# Nanobody substitutions against papillomavirus protein E6

The target is protein E6 from Odocoileus virginianus papillomavirus 1.

Target sequence: MSADYYEHLYCVFCYCVLGKVEARRCYDKKIRTVVRGGLRCAVCTACLEKGLYLERVLNAPQPVYQGSIEEPDPFIQKACIRCMYCGGILTRDEKDRHRYFEELYVIFRNQVLGRCYTCTRHGMCSAPYRANATG

Starting nanobody (VHH), numbered sequentially along the chain: EVQLVESGGGLVQPGGSLTLSCAASGFSISSDRMAWYRQAPGKKRELVAAIGSDGRTDYMDSVKGRFTISRDNAKNSVYLQMNSLRAEDTAVYYCARLLDFFFDEGSWGQGTLVTVSS

Modelled complex:
């Protein structure tokens, strides 16, 4: 599937039409599509980030143990895990960062979420839990 | 059949108040996040207020302190109390069930029109 697949789809939340930039973002994040009211829909970046924000403020997140550096949890290693801030799919290296820094994943309503490199670098995208206090 | 039915919209003067209601049927709202969105002509649909299953809430900045979302699980209903209404609050208001933040909002109602004008 190419990024063109998402071009001209509607956002299911705001009903804005997706242009080339949003289509590329949807492709990169492997955003699901559905049909609503005869329209093919996905989710735009703004609505995706708002939805993820709502998960963080409307729910009490639960921590998820990921195993040690030496003995990583194979379920976490294989799972498709998204960033809790941007919805991007975590790479192996991004999962390794969670393990190396002992940053726990969180679960919201049956979805395990973490942080990607880009969002880790933003000061506004903090980790909800860490295994250790570093003071 | 899952349905959301909004009511309580109407014409009000600036500074006035309205209470919107959303009656849900075909499912229990008890475990769900619920929300109010609004859409003015020529504008995108935007989130106004949301409420979690345990009663936690969130509001868009322009309505904080003026609007209150609430839920009554026994009546399977969600409400939006709107006070100190302004012309920019004029819109069709939609109730929504928020199932999957990556995409699936669940269901929309047909909306109820709120017009704020003198």
């Amino acid at each position: 599937m190419s990024a063109d697949y998402y071009e001209h789809l509607y956002c299911v939340f705001c009903y804005c039409v997706l242009g080339k930039v949003e289509a590329r973002r949807c492709y990169d994040k492997k955003i699901r599509t559905v049909v609503r009211g005869g329209l093919r829909c996905a989710v735009c970046t703004a609505c995706l980030e708002k939805g993820l924000y709502l998960e963080r403020v409307l729910n009490a997140p639960q921590p998820v143990y990921q195993g040690s550096i030496e003995e990583p949890d194979p379920f976490i290693q294989k799972a498709c895990i998204r960033c809790m801030y941007c919805g991007g799919i975590l790479t192996r290296d991004e999962k390794d960062r969670h393990r190396y820094f002992e940053e726990l994943y969180v679960i919201f309503r049956n979805q395990v979420l973490g942080r990607c490199y880009t969002c880790t670098r933003h000061g506004m995208c903090s980790a909800p839990y860490r295994a250790n206090a570093t003071g | 059949e899952v349905q959301l039915v909004e009511s309580g919209g109407g014409l009000v003067q600036p500074g006035g108040s309205l209470t919107l209601s959303c009656a849900a049927s075909g499912f229990s709202i008890s475990s769900d996040r619920m929300a109010w969105y609004r859409q003015a002509p020529g504008k995108k649909r935007e989130l106004v207020a949301a409420i979690g299953s345990d009663g936690r809430t969130d509001y868009m900045d322009s309505v904080k302190g003026r609007f209150t979302i609430s839920r009554d699980n026994a009546k399977n209903s969600v409400y939006l109390q709107m006070n100190s209404l302004r012309a920019e609050d004029t819109a069709v208001y939609y109730c929504a069930r928020l199932l999957d933040f990556f995409f699936d909002e669940g269901s929309w109602g047909q909306g109820t029109l709120v017009t704020v004008s003198s």

All structures are computed, and each effect on binding comes from a computational score of the interface rather than from an experiment.

## Step 1: F103E and G106V

Together, F103E and G106V in CDR3 are predicted to strengthen binding. Binder F103 lies against target V12, R32 and V34, whereas the glutamate keeps only R32 and forms a salt bridge with it. Valine at 106 reaches target F13, where glycine has no steady contact. Either the charge pair or the added nonpolar packing could be responsible. Both substitutions enter the template, the best design so far, on which the next step is built.

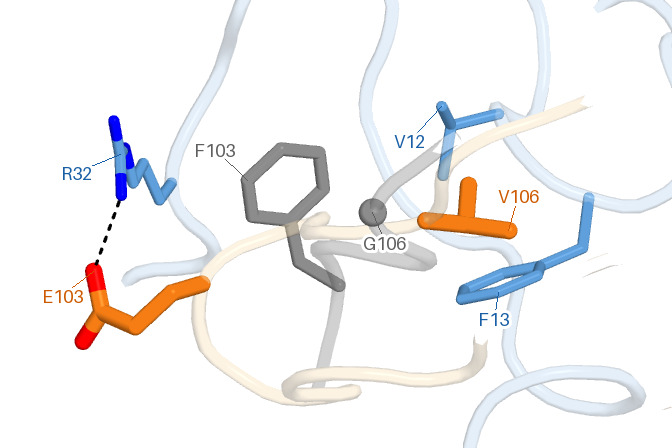
F103E and G106V near target V12, F13 and R32, with the old binder laid onto the new pose, old side chains in gray, new ones in orange and target residues in blue. Here and below, any dashes link polar atoms that lie close in one sampled model; the text goes by what most predictions agree on, which may be fewer bonds.

## Step 2: D58V

D58V in CDR2 leaves the ranking about the same. The aspartate hydrogen-bonds to target Y53 and rests against Y53, L54 and V57; valine gives up Y53 and adds target L58. Extra hydrophobic contact may offset the lost hydrogen bond. The template keeps D58.

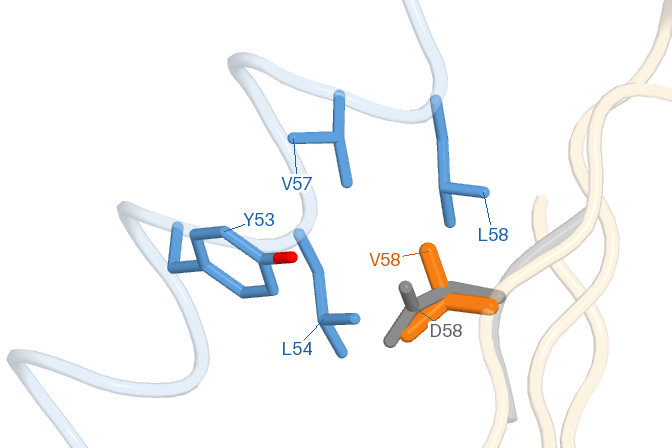
D58V beside target Y53, L54, V57 and L58.

## Step 3: F102Y and E103Y

The predicted effect of F102Y with E103Y, both in CDR3, is neutral. Tyrosine at 102 meets the same target residues as phenylalanine (L48, L52, R82, Q111 and L113), with no hydrogen bond evident for its hydroxyl. Tyrosine at 103 stays against target R32 without the salt bridge. Neither is kept.

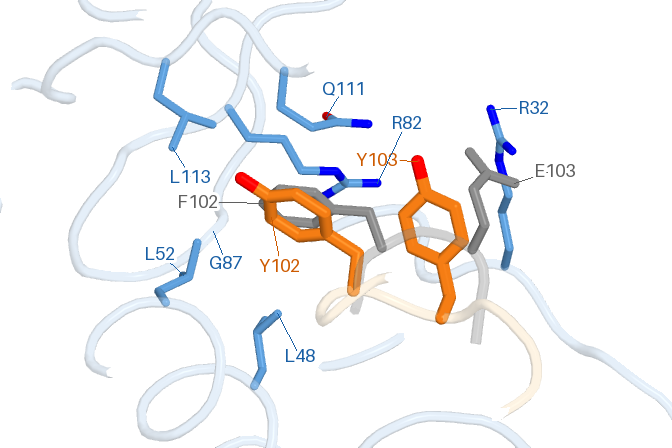
F102Y and E103Y with target R32, L48, L52, R82, Q111 and L113.

## Step 4: F102L

With F102L, the design ranks slightly higher and becomes the template. Leucine retains target R82 and Q111 but loses L48, L52 and L113, while neighbouring binder F101 gains target L54. The smaller side chain may let the loop settle differently, although the contacts do not clearly explain the gain.

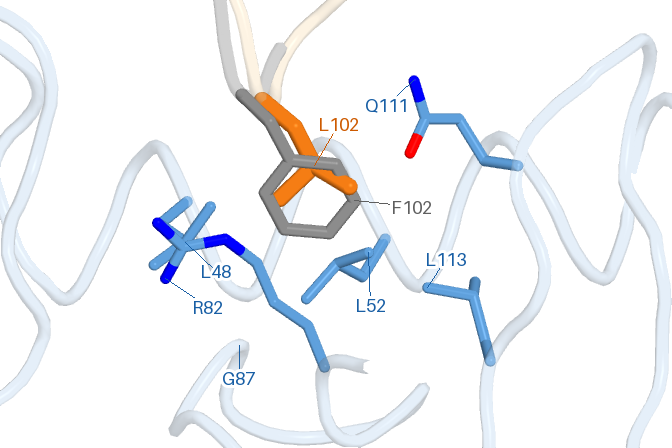
F102L among target L48, L52, R82, Q111 and L113.

## Step 5: R33T

R33T in CDR1 is level with the template by the score and is not adopted. The arginine forms a salt bridge with target E55 and touches L58, but also sits near the positive charge of target R109. Threonine replaces these contacts with a hydrogen bond to R109. Losing an attraction and a repulsion together plausibly leaves little net change.

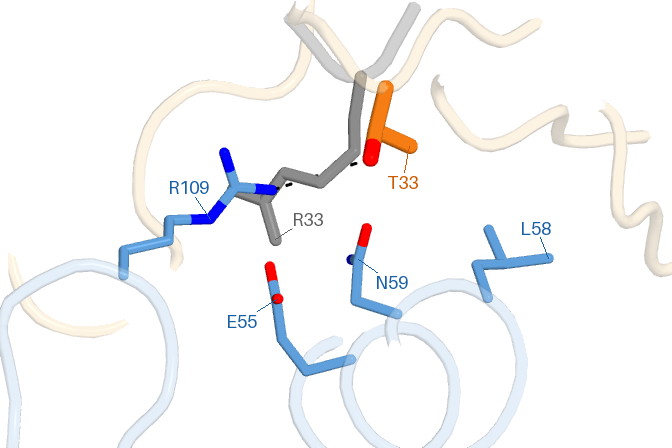
R33T near target E55, L58, N59 and R109.

## Step 6: A50L

A50L in CDR2 is predicted to weaken binding greatly. Alanine sits against L54 on a target helix, and leucine extends to L58 as well. Binder R33 and R56 both lose target L58, and R56 shifts its hydrogen bond from the backbone of target N59 to that of V57. The larger side chain appears to displace its neighbours from the helix, and A50 stays.

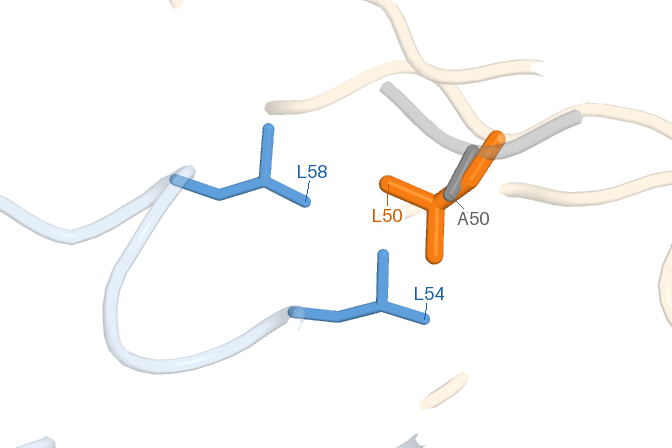
A50L against target L54 and L58.

## Step 7: D100Q and F101S

The modelled interaction gets weaker when D100Q and F101S are combined in CDR3. Glutamine hydrogen-bonds to target R109, which the aspartate only grazes. Serine, however, loses the ring's packing against target F13, G51, L54 and E55, and binder R45 loses its backbone hydrogen bond to target C14. Removing the aromatic ring is the likelier cause, though neither substitution is tested alone. Both are dropped.

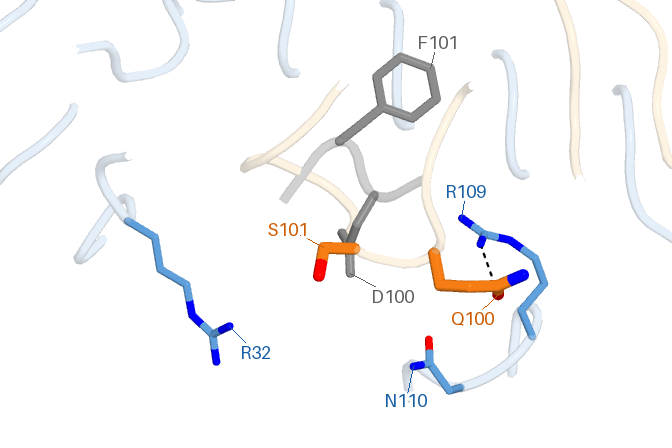
D100Q and F101S near target R32, R109 and N110, with the old binder laid onto the new pose.

## Step 8: D54T and L102F

Pairing D54T in CDR2 with L102F makes no appreciable difference to predicted binding. Either residue at binder position 54 only brushes target L58. The restored phenylalanine regains target L48, L52 and L113, yet this broader contact again brings no evident advantage. The template retains D54 and L102.

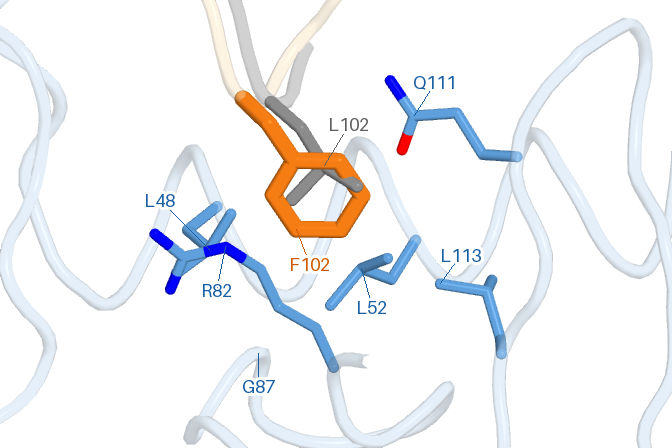
L102F among target L48, L52, R82, Q111 and L113.

## Step 9: A50M

A50M is far inferior by the score and is discarded. Like leucine, methionine reaches beyond target L54 to L58. Binder R33 again loses target L58, and binder L47 loses target L54. Since a branched and a flexible side chain fare similarly, the space against this helix probably suits only a small residue.

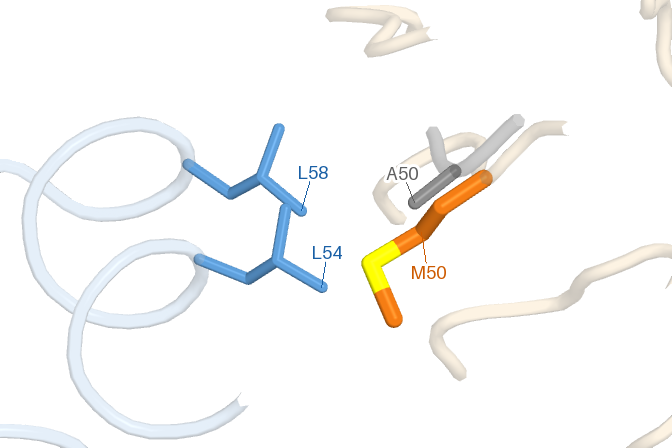
A50M against target L54 and L58.

## Step 10: D104W

D104W in CDR3 ranks about equal to the template. The aspartate touches target V12 and V34 and makes a backbone hydrogen bond to R36. Tryptophan instead spreads over target I31, R32, V34, V43 and L48 and hydrogen-bonds to the R32 backbone. There seems to be room for bulk here but no reward for it, and the substitution is not kept.

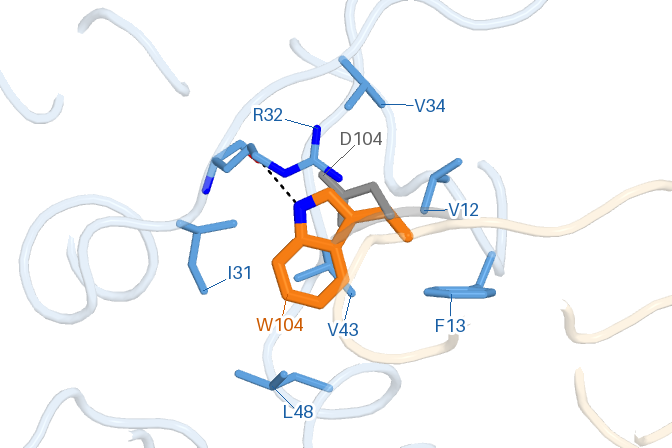
D104W with target V12, I31, R32, V34, V43 and L48.

## Step 11: D104P

D104P has a slightly positive predicted effect and joins the template. Proline keeps target V12 and trades the aspartate's contacts with V34 and R36 for F13 and V43. Its compact nonpolar ring may suit this hydrophobic patch, and its restricted backbone may steady CDR3.

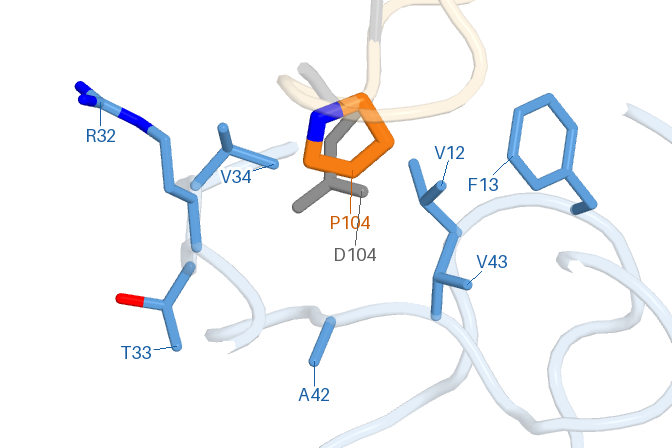
D104P with target V12, F13, V34 and V43.

## Step 12: T57W

Predicted binding is essentially unchanged by T57W in CDR2. Threonine and tryptophan both make only glancing contact with target L58, so the large ring apparently finds no new surface to cover. T57 is retained.

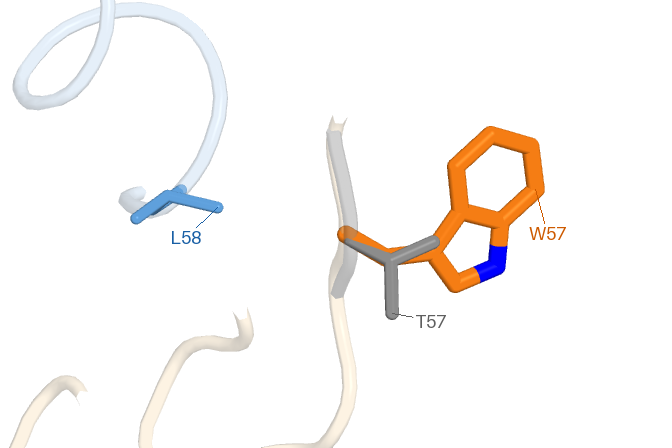
T57W near target L58.

## Step 13: L98V

L98V in CDR3 ranks neither higher nor lower, and the template keeps leucine. Both side chains lie against target F13. With the shorter valine, binder Y37 also reaches F13, while binder L102 loses target R82 and binder R33 loses target L58. These small shifts may balance out.

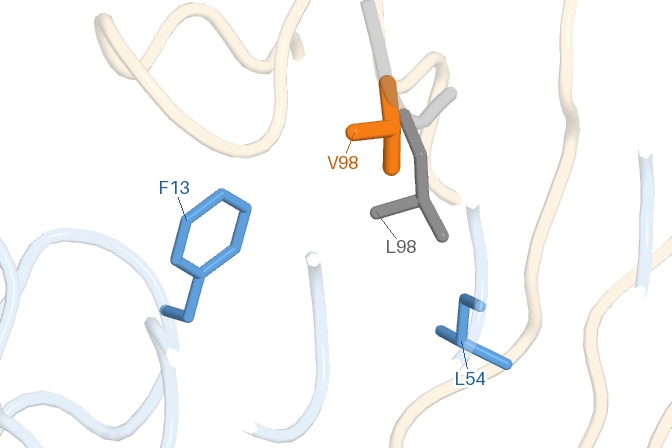
L98V with target F13 and L54.

## Step 14: V106Y

V106Y is predicted to weaken binding, so valine stays. Tyrosine still contacts target F13 and adds a backbone hydrogen bond to target R36. However, binder R45 loses its packing and backbone hydrogen bond with target C14. Binder D100 gains a salt bridge to target R109 but approaches the like charge of target E55. The larger ring may shift the binder enough to disturb its framework contacts.

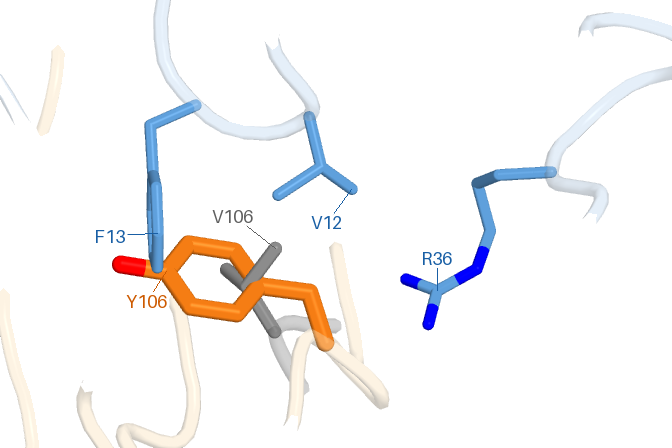
V106Y near target V12, F13 and R36.

## Step 15: R33T

On the template that now carries P104, R33T again has a neutral predicted effect. The salt bridge to target E55 and the repulsion from target R109 both disappear, and this time threonine hydrogen-bonds to target N59. Its change of partner suggests that neither hydrogen bond is a firm anchor. R33 remains.

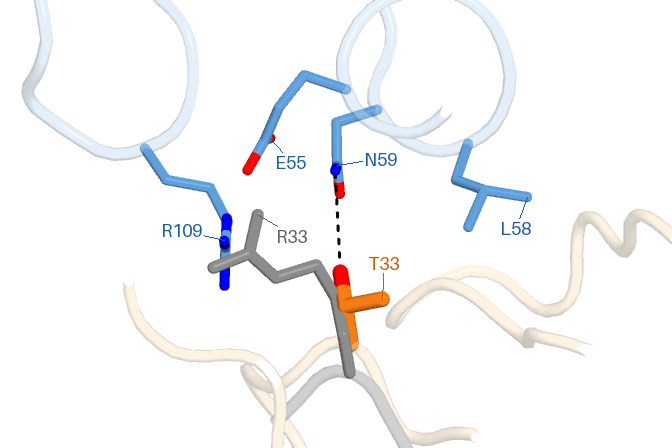
R33T with target E55, L58, N59 and R109.

## Step 16: E105W

E105W in CDR3 ranks lower and is set aside. Glutamate is marginally in touch with target R36, whereas tryptophan has no steady target contact, and binder V106 and W108 engage R36 instead. The loss might reflect a missing long-range attraction to the arginine, but the direct contacts do not explain it.

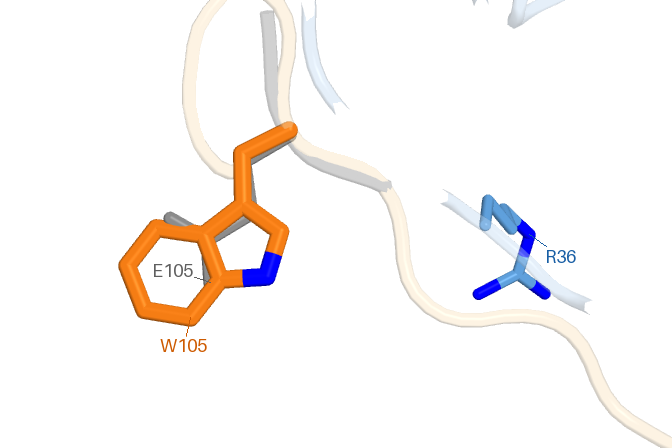
E105W near target R36.

## Step 17: D54G and P104T

The modelled interaction is about as strong with D54G and P104T as without them. Glycine removes a marginal contact with target L58. Threonine keeps target V12 and V43, exchanges F13 for V34 and A42, and hydrogen-bonds to the target R32 backbone. Binder R56 meanwhile loses target N59 and A60, so gains and losses may cancel. Neither substitution is carried forward.

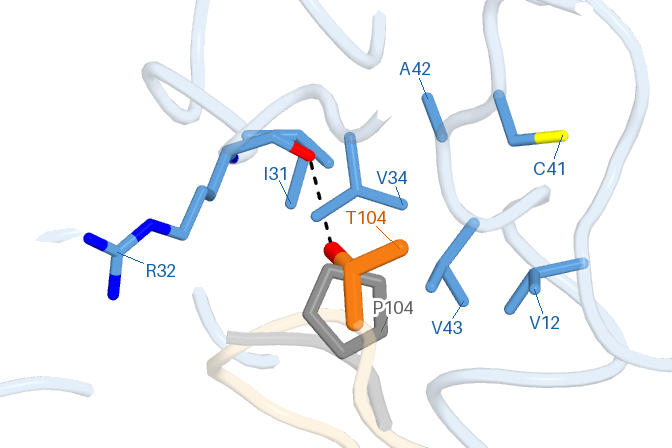
P104T with target V12, R32, V34, A42 and V43.

## Step 18: E103F

The reversion E103F is comparable to the template by the score, and E103 stays. Phenylalanine still rests against target R32, without the salt bridge. That bridge therefore seems dispensable, which points to G106V as the likelier source of the gain in step 1, although the loop has changed since then.

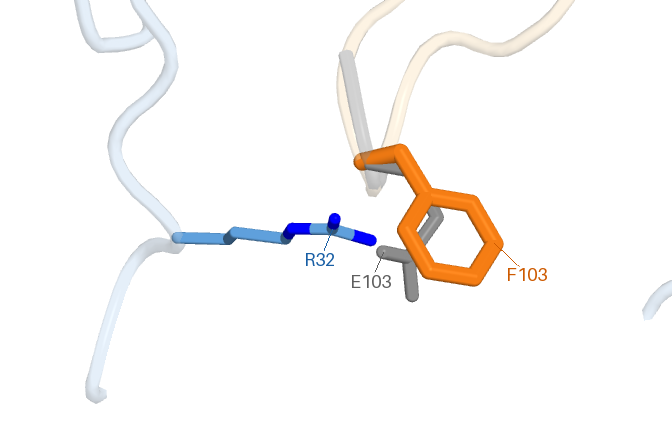
E103F beside target R32.

## The highest-ranked design

The template from step 11 is the best design overall. It carries F102L, F103E, D104P and G106V and is predicted to bind far more strongly than the starting nanobody, with an interface that is modelled confidently.

Final sequence: EVQLVESGGGLVQPGGSLTLSCAASGFSISSDRMAWYRQAPGKKRELVAAIGSDGRTDYMDSVKGRFTISRDNAKNSVYLQMNSLRAEDTAVYYCARLLDFLEPEVSWGQGTLVTVSS

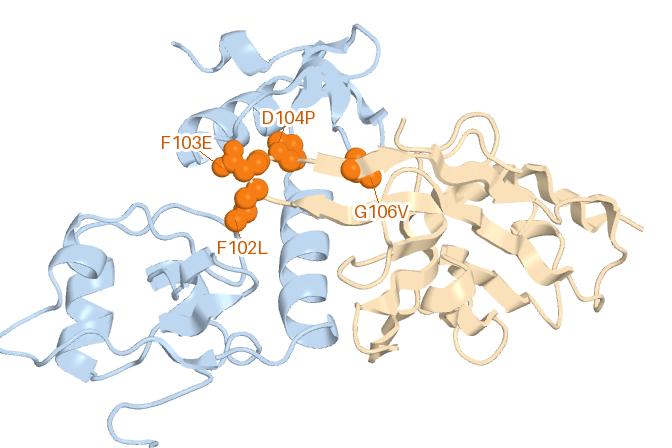
The final complex, with the target in pale blue, the binder in pale orange and side chains that differ from the start as orange spheres.

## What the predictions favor against this target

The predictions favor nonpolar cover around target F13, supplied by binder L98, F101, P104, V106 and W108. Valine suits position 106 better than tyrosine and probably better than glycine. Proline has a slight edge over aspartate at 104, which also tolerates other shapes. Binder F101 spans from F13 to the target helix at G51, L54 and E55 and is probably worth keeping aromatic, though the evidence comes from a paired substitution.

Along that helix, binder position 50 should stay small, with alanine far preferred to leucine or methionine, leaving room for binder R33, L47 and R56. The framework contact between binder R45 and target C14 also seems worth preserving, since it disappears in two lower-ranked variants.

Other binder positions are more permissive. Leucine is at most slightly preferred to phenylalanine at 102, and the charged residues at 33, 58 and 103 can be replaced with little predicted effect. The main thing to avoid is bulk added for the sake of more contact: larger side chains bring no predicted benefit at 57, 102 or 104, and they rank lower at 50, 105 and 106.